Q: The target is a DUF192 domain-containing protein from Paracoccus.

Target sequence: MRGRIILGAWAVLAALVPPGARALDMACDPATAQIVTPEGKVINLAVEIADDFDERAHGLMGRKSLAPMSGMLFVYETPRPASFWMKNTLISLDMLFFDAAGVLRSVHPQARPLDLTPIAGAEPGDPHPERLLVLEIAGGEAARLGIGPGARLAHPAVPQDGAALPCR

Starting minibinder: MDEFKEKAEKYEKLLNELVEAKFQGKFDEEKYEELRKVAEELIELDPDRFADYLQNKGRGLREE

Here is the predicted structure of the unmutated complex.
């Protein structure tokens, strides 16, 4: 019975302070969005930042392509219901809607080029419809990478005090 | 005669009509398909010029 008490105590401490998070030594780099799925898969994406009105309004309009493992992270000043469209957008996109803790709440896959139908970041009646960040990646990439609701975003634009996945 | 300019004007007309219909709570699938076709024609004609054109029109809302 000797190792059971010691292993249980240390196993609990190790689970509460995962060594992988510290050992990753991920830089809190604005150009990198790290996504960790509920299953523990780690995905690093190269991102451009759209964090003011003009940048968000322009987004990926006119882009002819978007490389795999790349995207644009839209950042709002305060959480709000998000609604997006594909005006002047020539490439298919997946839209990933994150709350203020950096938790992925919904994915709109394969938004159609030039489609003006609004894409809401939350379904009607959602008790927590507010989104702080929206990540746009090439259409089909969310499915290919296994990214879905409950994934956590590590990025300096996520308020660190309440982040589900604090960046370093 | 500047074929790109003529098609870009058609693109803008279709886009404005679709935006107006959206504010009236309507979606015109036929006009959307026409817009997509004109966009494909503009890409085929001069993809770099069309990309620049759209970037200069980037004051459209990505959000409501």
């Amino acid at each position: 019975m000797r190792g059971r008490i010691i292993l249980g105590a240390w196993a609990v401490l190790a689970a509460l302070v995962p060594p992988g998070a510290r050992a990753l030594d991920m830089a809190c780099d604005p150009a990198t969005a790290q996504i960790v799925t509920p299953e523990g898969k780690v995905i690093n994406l190269a991102v451009e930042i759209a964090d003011d009105f003009d940048e968000r309004a322009h987004g990926l309009m006119g882009r002819k392509s978007l490389a795999p493992m790349s995207g644009m992270l839209f950042v709002y000043e305060t959480p709000r219901p998000a609604s997006f469209w594909m005006k002047n957008t020539l490439i298919s996109l997946d839209m990933l809607f994150f709350d203020a803790a950096g938790v992925l709440r919904s994915v709109h896959p394969q938004a159609r080029p030039l489609d003006l139908t609004p894409i809401a970041g939350a379904e009607p009646g959602d008790p927590h419809p507010e989104r702080l960040l929206v990540l746009e990646i090439a259409g089909g990439e969310a499915a290919r990478l296994g990214i879905g609701p409950g994934a956590r975003l590590a990025h300096p634009a996520v308020p660190q005090d309440g982040a589900a996945l604090p960046c370093r | 005669m500047d074929e790109f300019k003529e098609k870009a004007e058609k693109y803008e007309k279709l886009l404005n009509e679709l935006v107006e219909a959206k504010f009236q709570g309507k979606f015109d699938e036929e006009k959307y398909e026409e817009l997509r076709k004109v966009a494909e024609e503009l890409i085929e004609l001069d993809p770099d010029r069309f990309a620049d054109y759209l970037q200069n029109k980037g004051r459209g809302l990505r959000e409501e």

A: All structures and binding effects here are computed, not measured.

Q: K5Q replaces a lysine in the binder's first helix that has no steady target contact. Is this variant a stronger or weaker candidate?

A: Neither; it is predicted to be equivalent. Gln5 makes no steady contact either, and the starting design remains the reference.

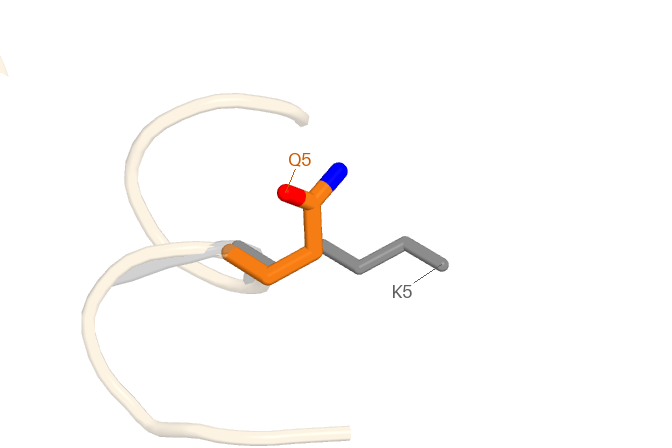
K5Q, with no target residue near enough to draw; close-ups show old side chains gray, new ones orange and target residues blue. In every panel, a dashed line is a polar contact in that particular model; the discussion ignores those that don't recur across predictions.

Q: Binder Lys22, in helix 1, lies against target Trp85 and Pro118. In the binder's tail, Glu64 touches that proline and hydrogen-bonds to target Ser83, backbone to backbone. With K22I+E64V, would binding remain the same?

A: No, predicted binding increases greatly, making this the reference. Ile22 meets target Leu116 and Pro118, while Val64 keeps its contacts and adds Trp85. This greasy patch probably prefers nonpolar neighbors, though neither substitution can be credited alone.

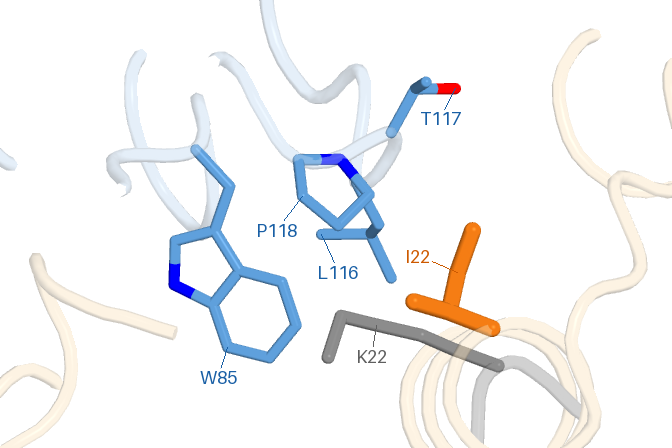
K22I with target Trp85, Leu116, Thr117 and Pro118.

Q: Binder Tyr11, in helix 1, hydrogen-bonds to target Asn88 and touches Leu114. Binder Phe50, in helix 3, rests on target Leu90. Does Y11N+F50Y make association less stable?

A: Yes, much less stable in the prediction. Asn11 has no steady contact, Tyr50 only grazes Leu90, and salt bridges to target Lys64 and Asp54 disappear. Shortened reach at 11, an added hydroxyl at 50, or both may be responsible.

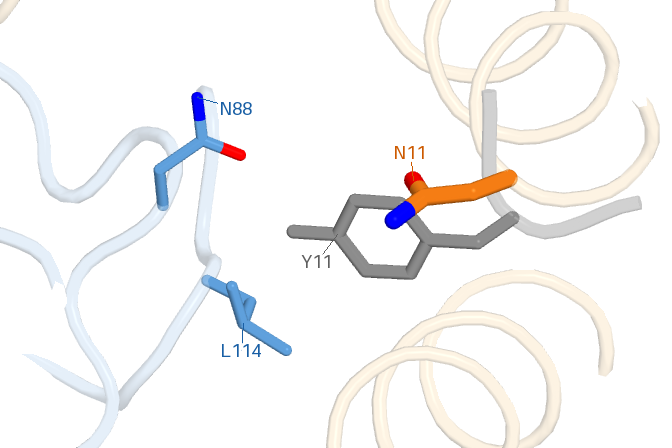
Y11N with target Asn88 and Leu114.

Q: Binder Tyr32, in helix 2, covers target Arg112, Leu114 and Asp115 and hydrogen-bonds to Pro113's backbone. The tail's Glu63 bonds to target Tyr76 and Arg80. What does Y32R+E63T do?

A: It weakens predicted binding. Arg32 forms a salt bridge with target Asp115 and Thr63 touches target Phe84, which apparently cannot replace the lost packing and polar bonds.

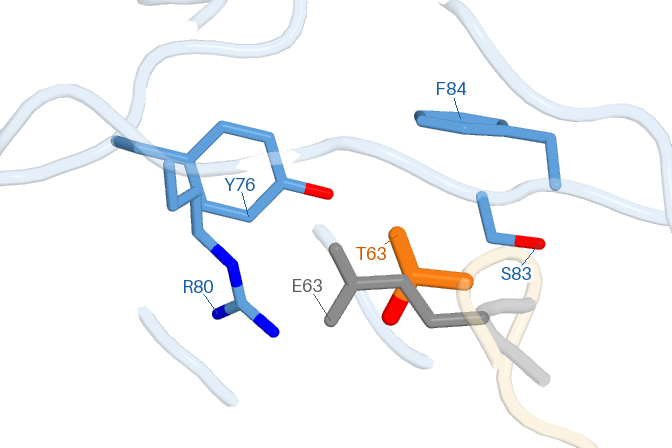
E63T with target Tyr76, Arg80, Ser83 and Phe84.

Q: The tail's Leu61 touches target Lys87 and hydrogen-bonds through its backbone to Trp85. Is L61F a stronger or weaker candidate?

A: Neither, by the prediction. Phe61 lies against target Phe53 and Ala57 and keeps the backbone bond, which may matter more than the side chain.

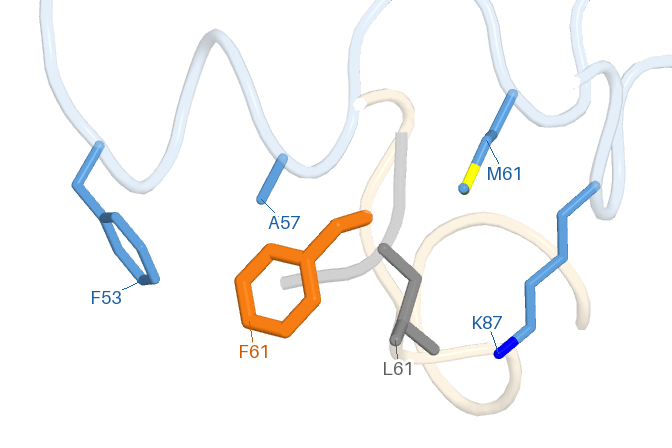
L61F with target Phe53, Ala57, Met61 and Lys87.

Q: The tail's Arg59 forms a salt bridge with target Asp54. If R59K were the only difference, would binding remain the same?

A: No, it is predicted to increase, and this becomes the reference. Lys59 loses the bridge and just brushes target Lys87, so its own contacts don't explain the gain. Binder Arg62 adds a backbone hydrogen bond with target Ala57, suggesting the tail settles better.

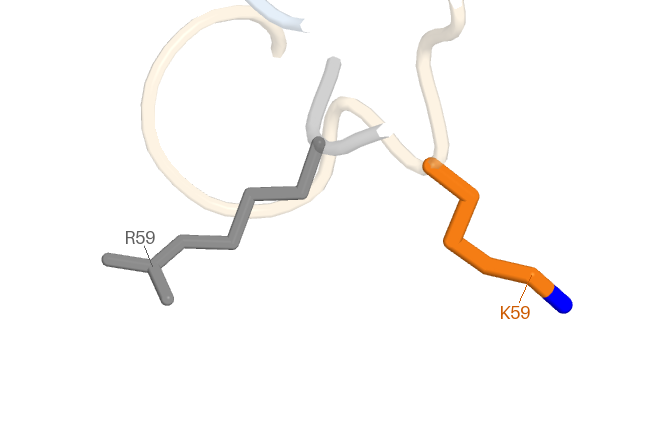
R59K, with the old binder laid onto the new pose and no target residue near enough to draw.

Q: Binder Arg36, in helix 2, leans on target Pro113 and Leu114. Does R36Q destabilize the association?

A: Yes, the modelled association is less stable. Gln36 hardly reaches either residue, perhaps because this spot needs a larger side chain.

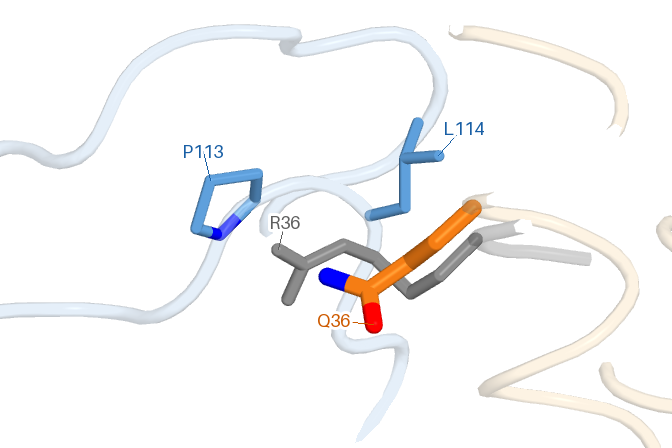
R36Q with target Pro113 and Leu114.

Q: What does F50G do, removing the binder's ring from target Leu90?

A: It sharply weakens predicted binding. Gly50 makes no steady contact, and binder residues 11, 22 and 36 each lose some packing. The ring probably helps seat the whole binder, and glycine may also loosen helix 3.

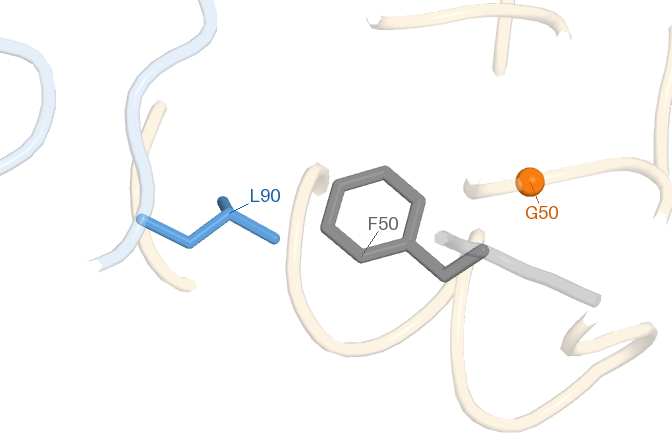
F50G with target Leu90.

Q: Binder Leu35, in helix 2, touches target Leu114. Binder Leu61 now meets target Phe53 and Ala57 and still bonds to Trp85. Is L35M+L61S stronger or weaker?

A: Stronger, the prediction suggests, so it becomes the reference. Met35 only skims target Leu114 and Leu116, while Ser61 keeps Ala57 and the backbone bond. Helix 1 gains contacts with target Trp85, Lys87 and Leu116 but loses others. That shift may help, though the cause is unclear.

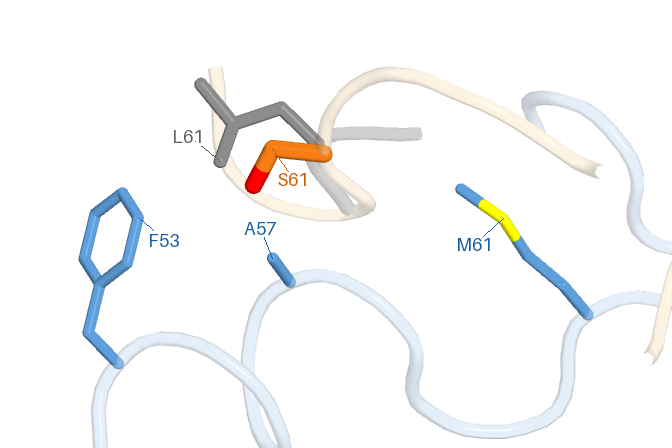
L61S with target Phe53, Ala57 and Met61.

Q: Binder Val19, in helix 1, sits against target Trp85 and Lys87. Binder Glu63 now pairs with target Arg56, hydrogen-bonds to Tyr76 and touches Phe84. With V19R+E63Q, would binding remain the same?

A: No, predicted binding drops greatly. Arg19 still touches Trp85 but brings positive charge close to Lys87. Gln63 keeps the hydrogen bond and loses the salt bridge. Repulsion at 19 is a plausible cause, although it isn't isolated.

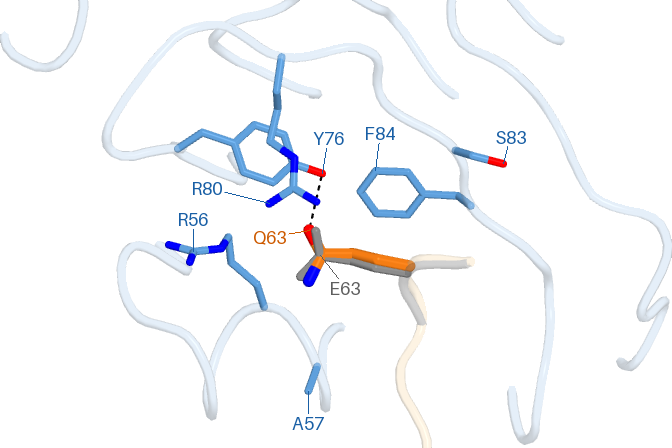
E63Q with target Arg56, Tyr76 and Phe84 among its neighbors.

Q: Binder Arg36 now hydrogen-bonds to target Pro113's backbone, close to the like-charged Arg112. Does R36Y make association less stable?

A: No, computed stability is about the same. Tyr36 rests on target Leu114. Given the glutamine result, size may count for more than charge here.

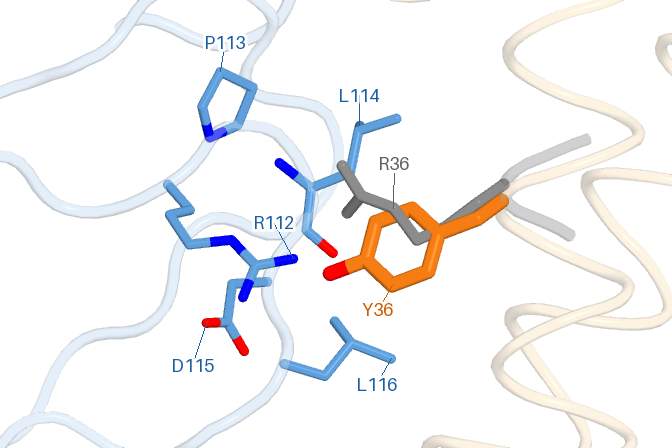
R36Y with target Arg112 through Leu116.

Q: Binder Leu18, in helix 1, touches target Leu116, and binder Leu54, in helix 3, touches target Asn88 and Leu90. What does L18W+L54Q do?

A: It greatly weakens predicted binding. The variant cannot be placed reliably, so its contacts are unknown. Tryptophan might crowd the interface, or glutamine might suit Leu90 poorly.

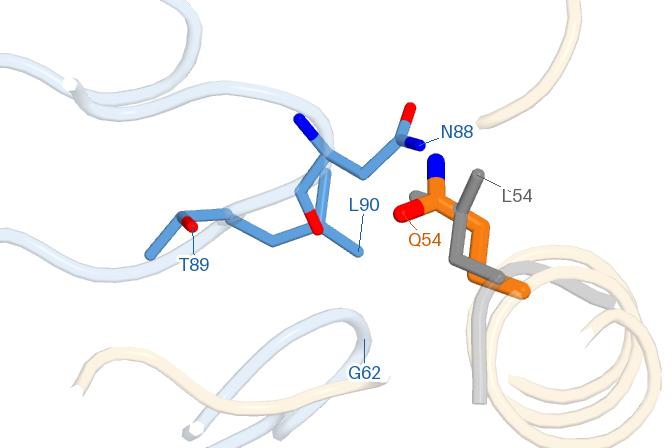
L54Q laid onto the reference pose, with target Gly62, Asn88, Thr89 and Leu90.

Q: Binder Ala51, in helix 3, touches target Lys64. The tail's Arg62 hydrogen-bonds to target Ala57, Trp85 and Thr89, forms a salt bridge with Glu136, and touches Met61 and Phe84. Is A51V+R62F stronger or weaker?

A: Far weaker in the prediction, with no trustworthy placement. Phenylalanine cannot supply arginine's charge or side-chain hydrogen bonds, a likely cause, though valine's extra bulk may contribute.

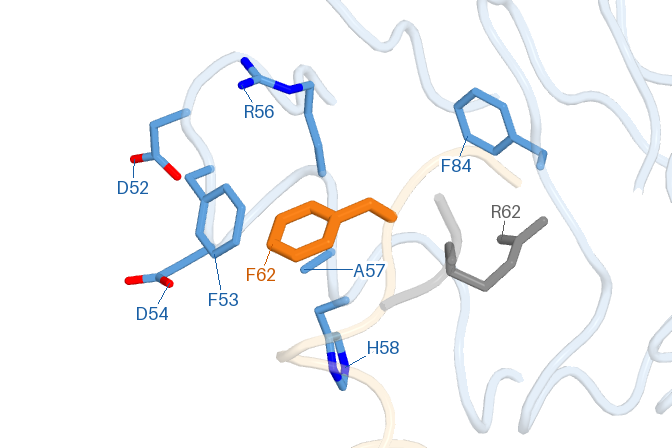
R62F laid onto the reference pose, with target Phe53, Arg56, Ala57 and Phe84 among its neighbors.

Q: Binder Leu18 lies on target Leu116. With only L18I, would binding remain the same?

A: Yes, it is expected to stay about level. Ile18 keeps that contact, as suits a similarly sized nonpolar residue.

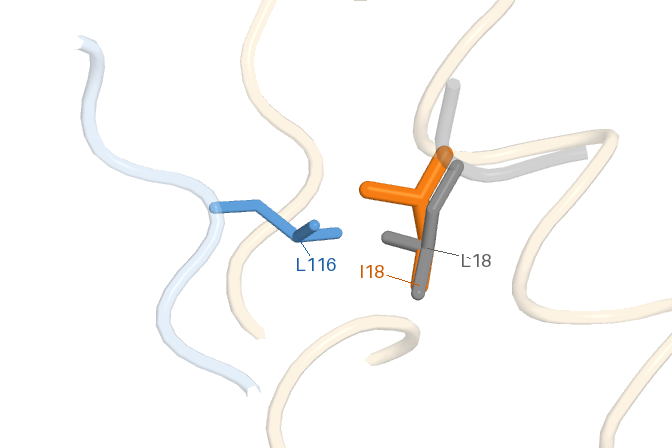
L18I with target Leu116.

Q: In the tail, Gly58 grazes target Met61 and Asn88, while Val64 bonds to target Ser83 and touches Phe84, Trp85 and Pro118. Does G58A+V64A destabilize the association?

A: No, modelled stability barely changes. Ala58 brushes Asn88, and Ala64 keeps valine's contacts, so a small side chain seems sufficient at 64.

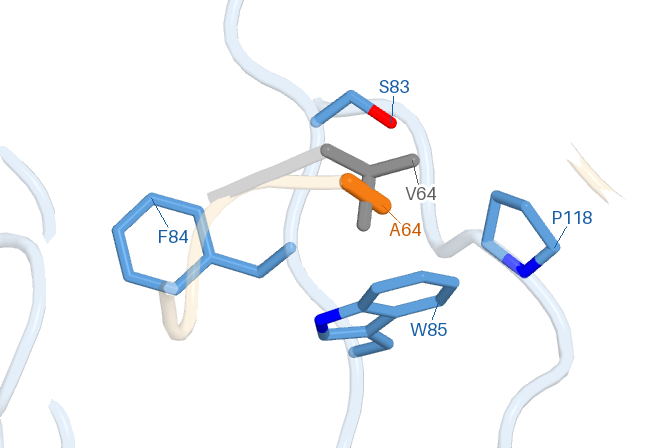
V64A with target Ser83, Phe84, Trp85 and Pro118.

Q: Binder Asn56, in helix 3, has no steady target contact. What does N56K do?

A: Nothing notable; predicted binding holds steady. Lys56 also stays clear of the target.

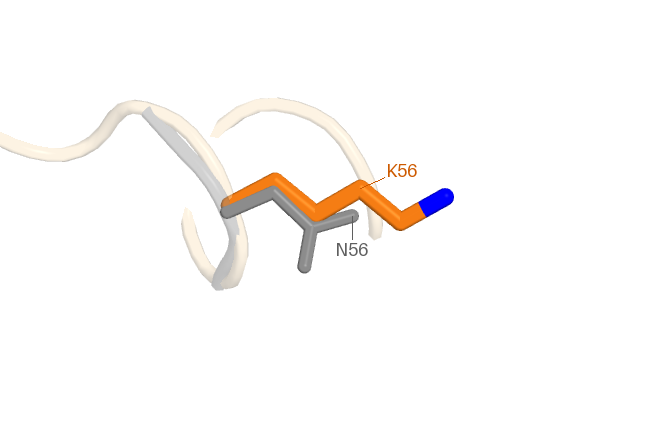
N56K, with no target residue near enough to draw.

Q: Binder Glu63 bonds to target Arg56 and Tyr76 and touches Phe84. Is E63M stronger or weaker?

A: Neither; it is predicted to be equivalent. Met63 lies against all three, plus target Phe53 and Ala57. Broader packing seems to offset the lost polar bonds, so charge here appears dispensable.

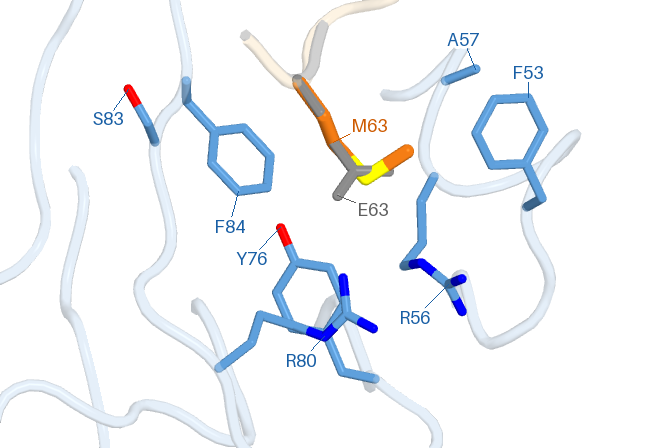
E63M with target Phe53, Arg56, Ala57, Tyr76 and Phe84 among its neighbors.

Q: The tail's Gly60 lightly touches target Ala57, Met61 and Lys87. With G60D, would binding remain the same?

A: Yes, roughly, in the prediction. Asp60 forms a salt bridge with target Lys87 and a hydrogen bond with Asn88, but binder Val19 and Lys59 lose their Lys87 contacts, possibly cancelling the gain.

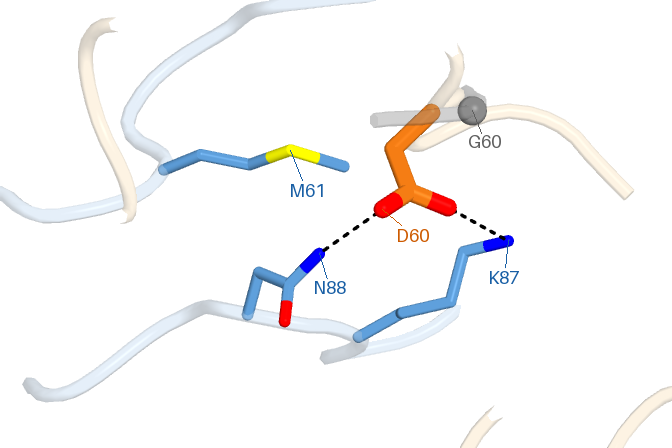
G60D with target Met61, Lys87 and Asn88.

Q: Which design is best overall?

A: The one carrying K22I+L35M+R59K+L61S+E64V. It is predicted to bind far better than the start, with a confidently modelled interface.

Final sequence: MDEFKEKAEKYEKLLNELVEAIFQGKFDEEKYEEMRKVAEELIELDPDRFADYLQNKGKGSREV

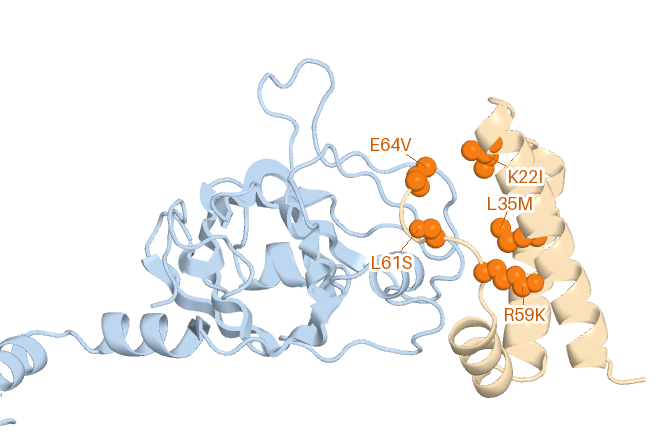
The final complex, with the target pale blue, the binder pale orange and the substituted side chains as orange spheres.

Q: What does this target want from a binder?

A: The predictions favor nonpolar binder residues at 15, 18, 19, 22 and 23, covering target Trp85, Lys87 and Leu116. They favor Phe50 and probably Leu54 against target Leu90, and a large residue at 36. Binder Tyr11 and Tyr32 look worth keeping, though both were only changed in pairs.

In the tail, they favor backbone hydrogen bonds to target Ala57, Ser83 and Trp85, with Arg62 reaching target Glu136, and lysine over arginine at 59. Position 61 tolerates varied sizes, 63 accepts glutamate or methionine, and 64 suits a small nonpolar residue.

Avoid removing the ring at 50 or shortening 36 to glutamine. On paired evidence, also be wary of positive charge at 19, bulk at 18, polarity at 54 and losing Arg62. An added salt bridge alone does not ensure better predicted binding.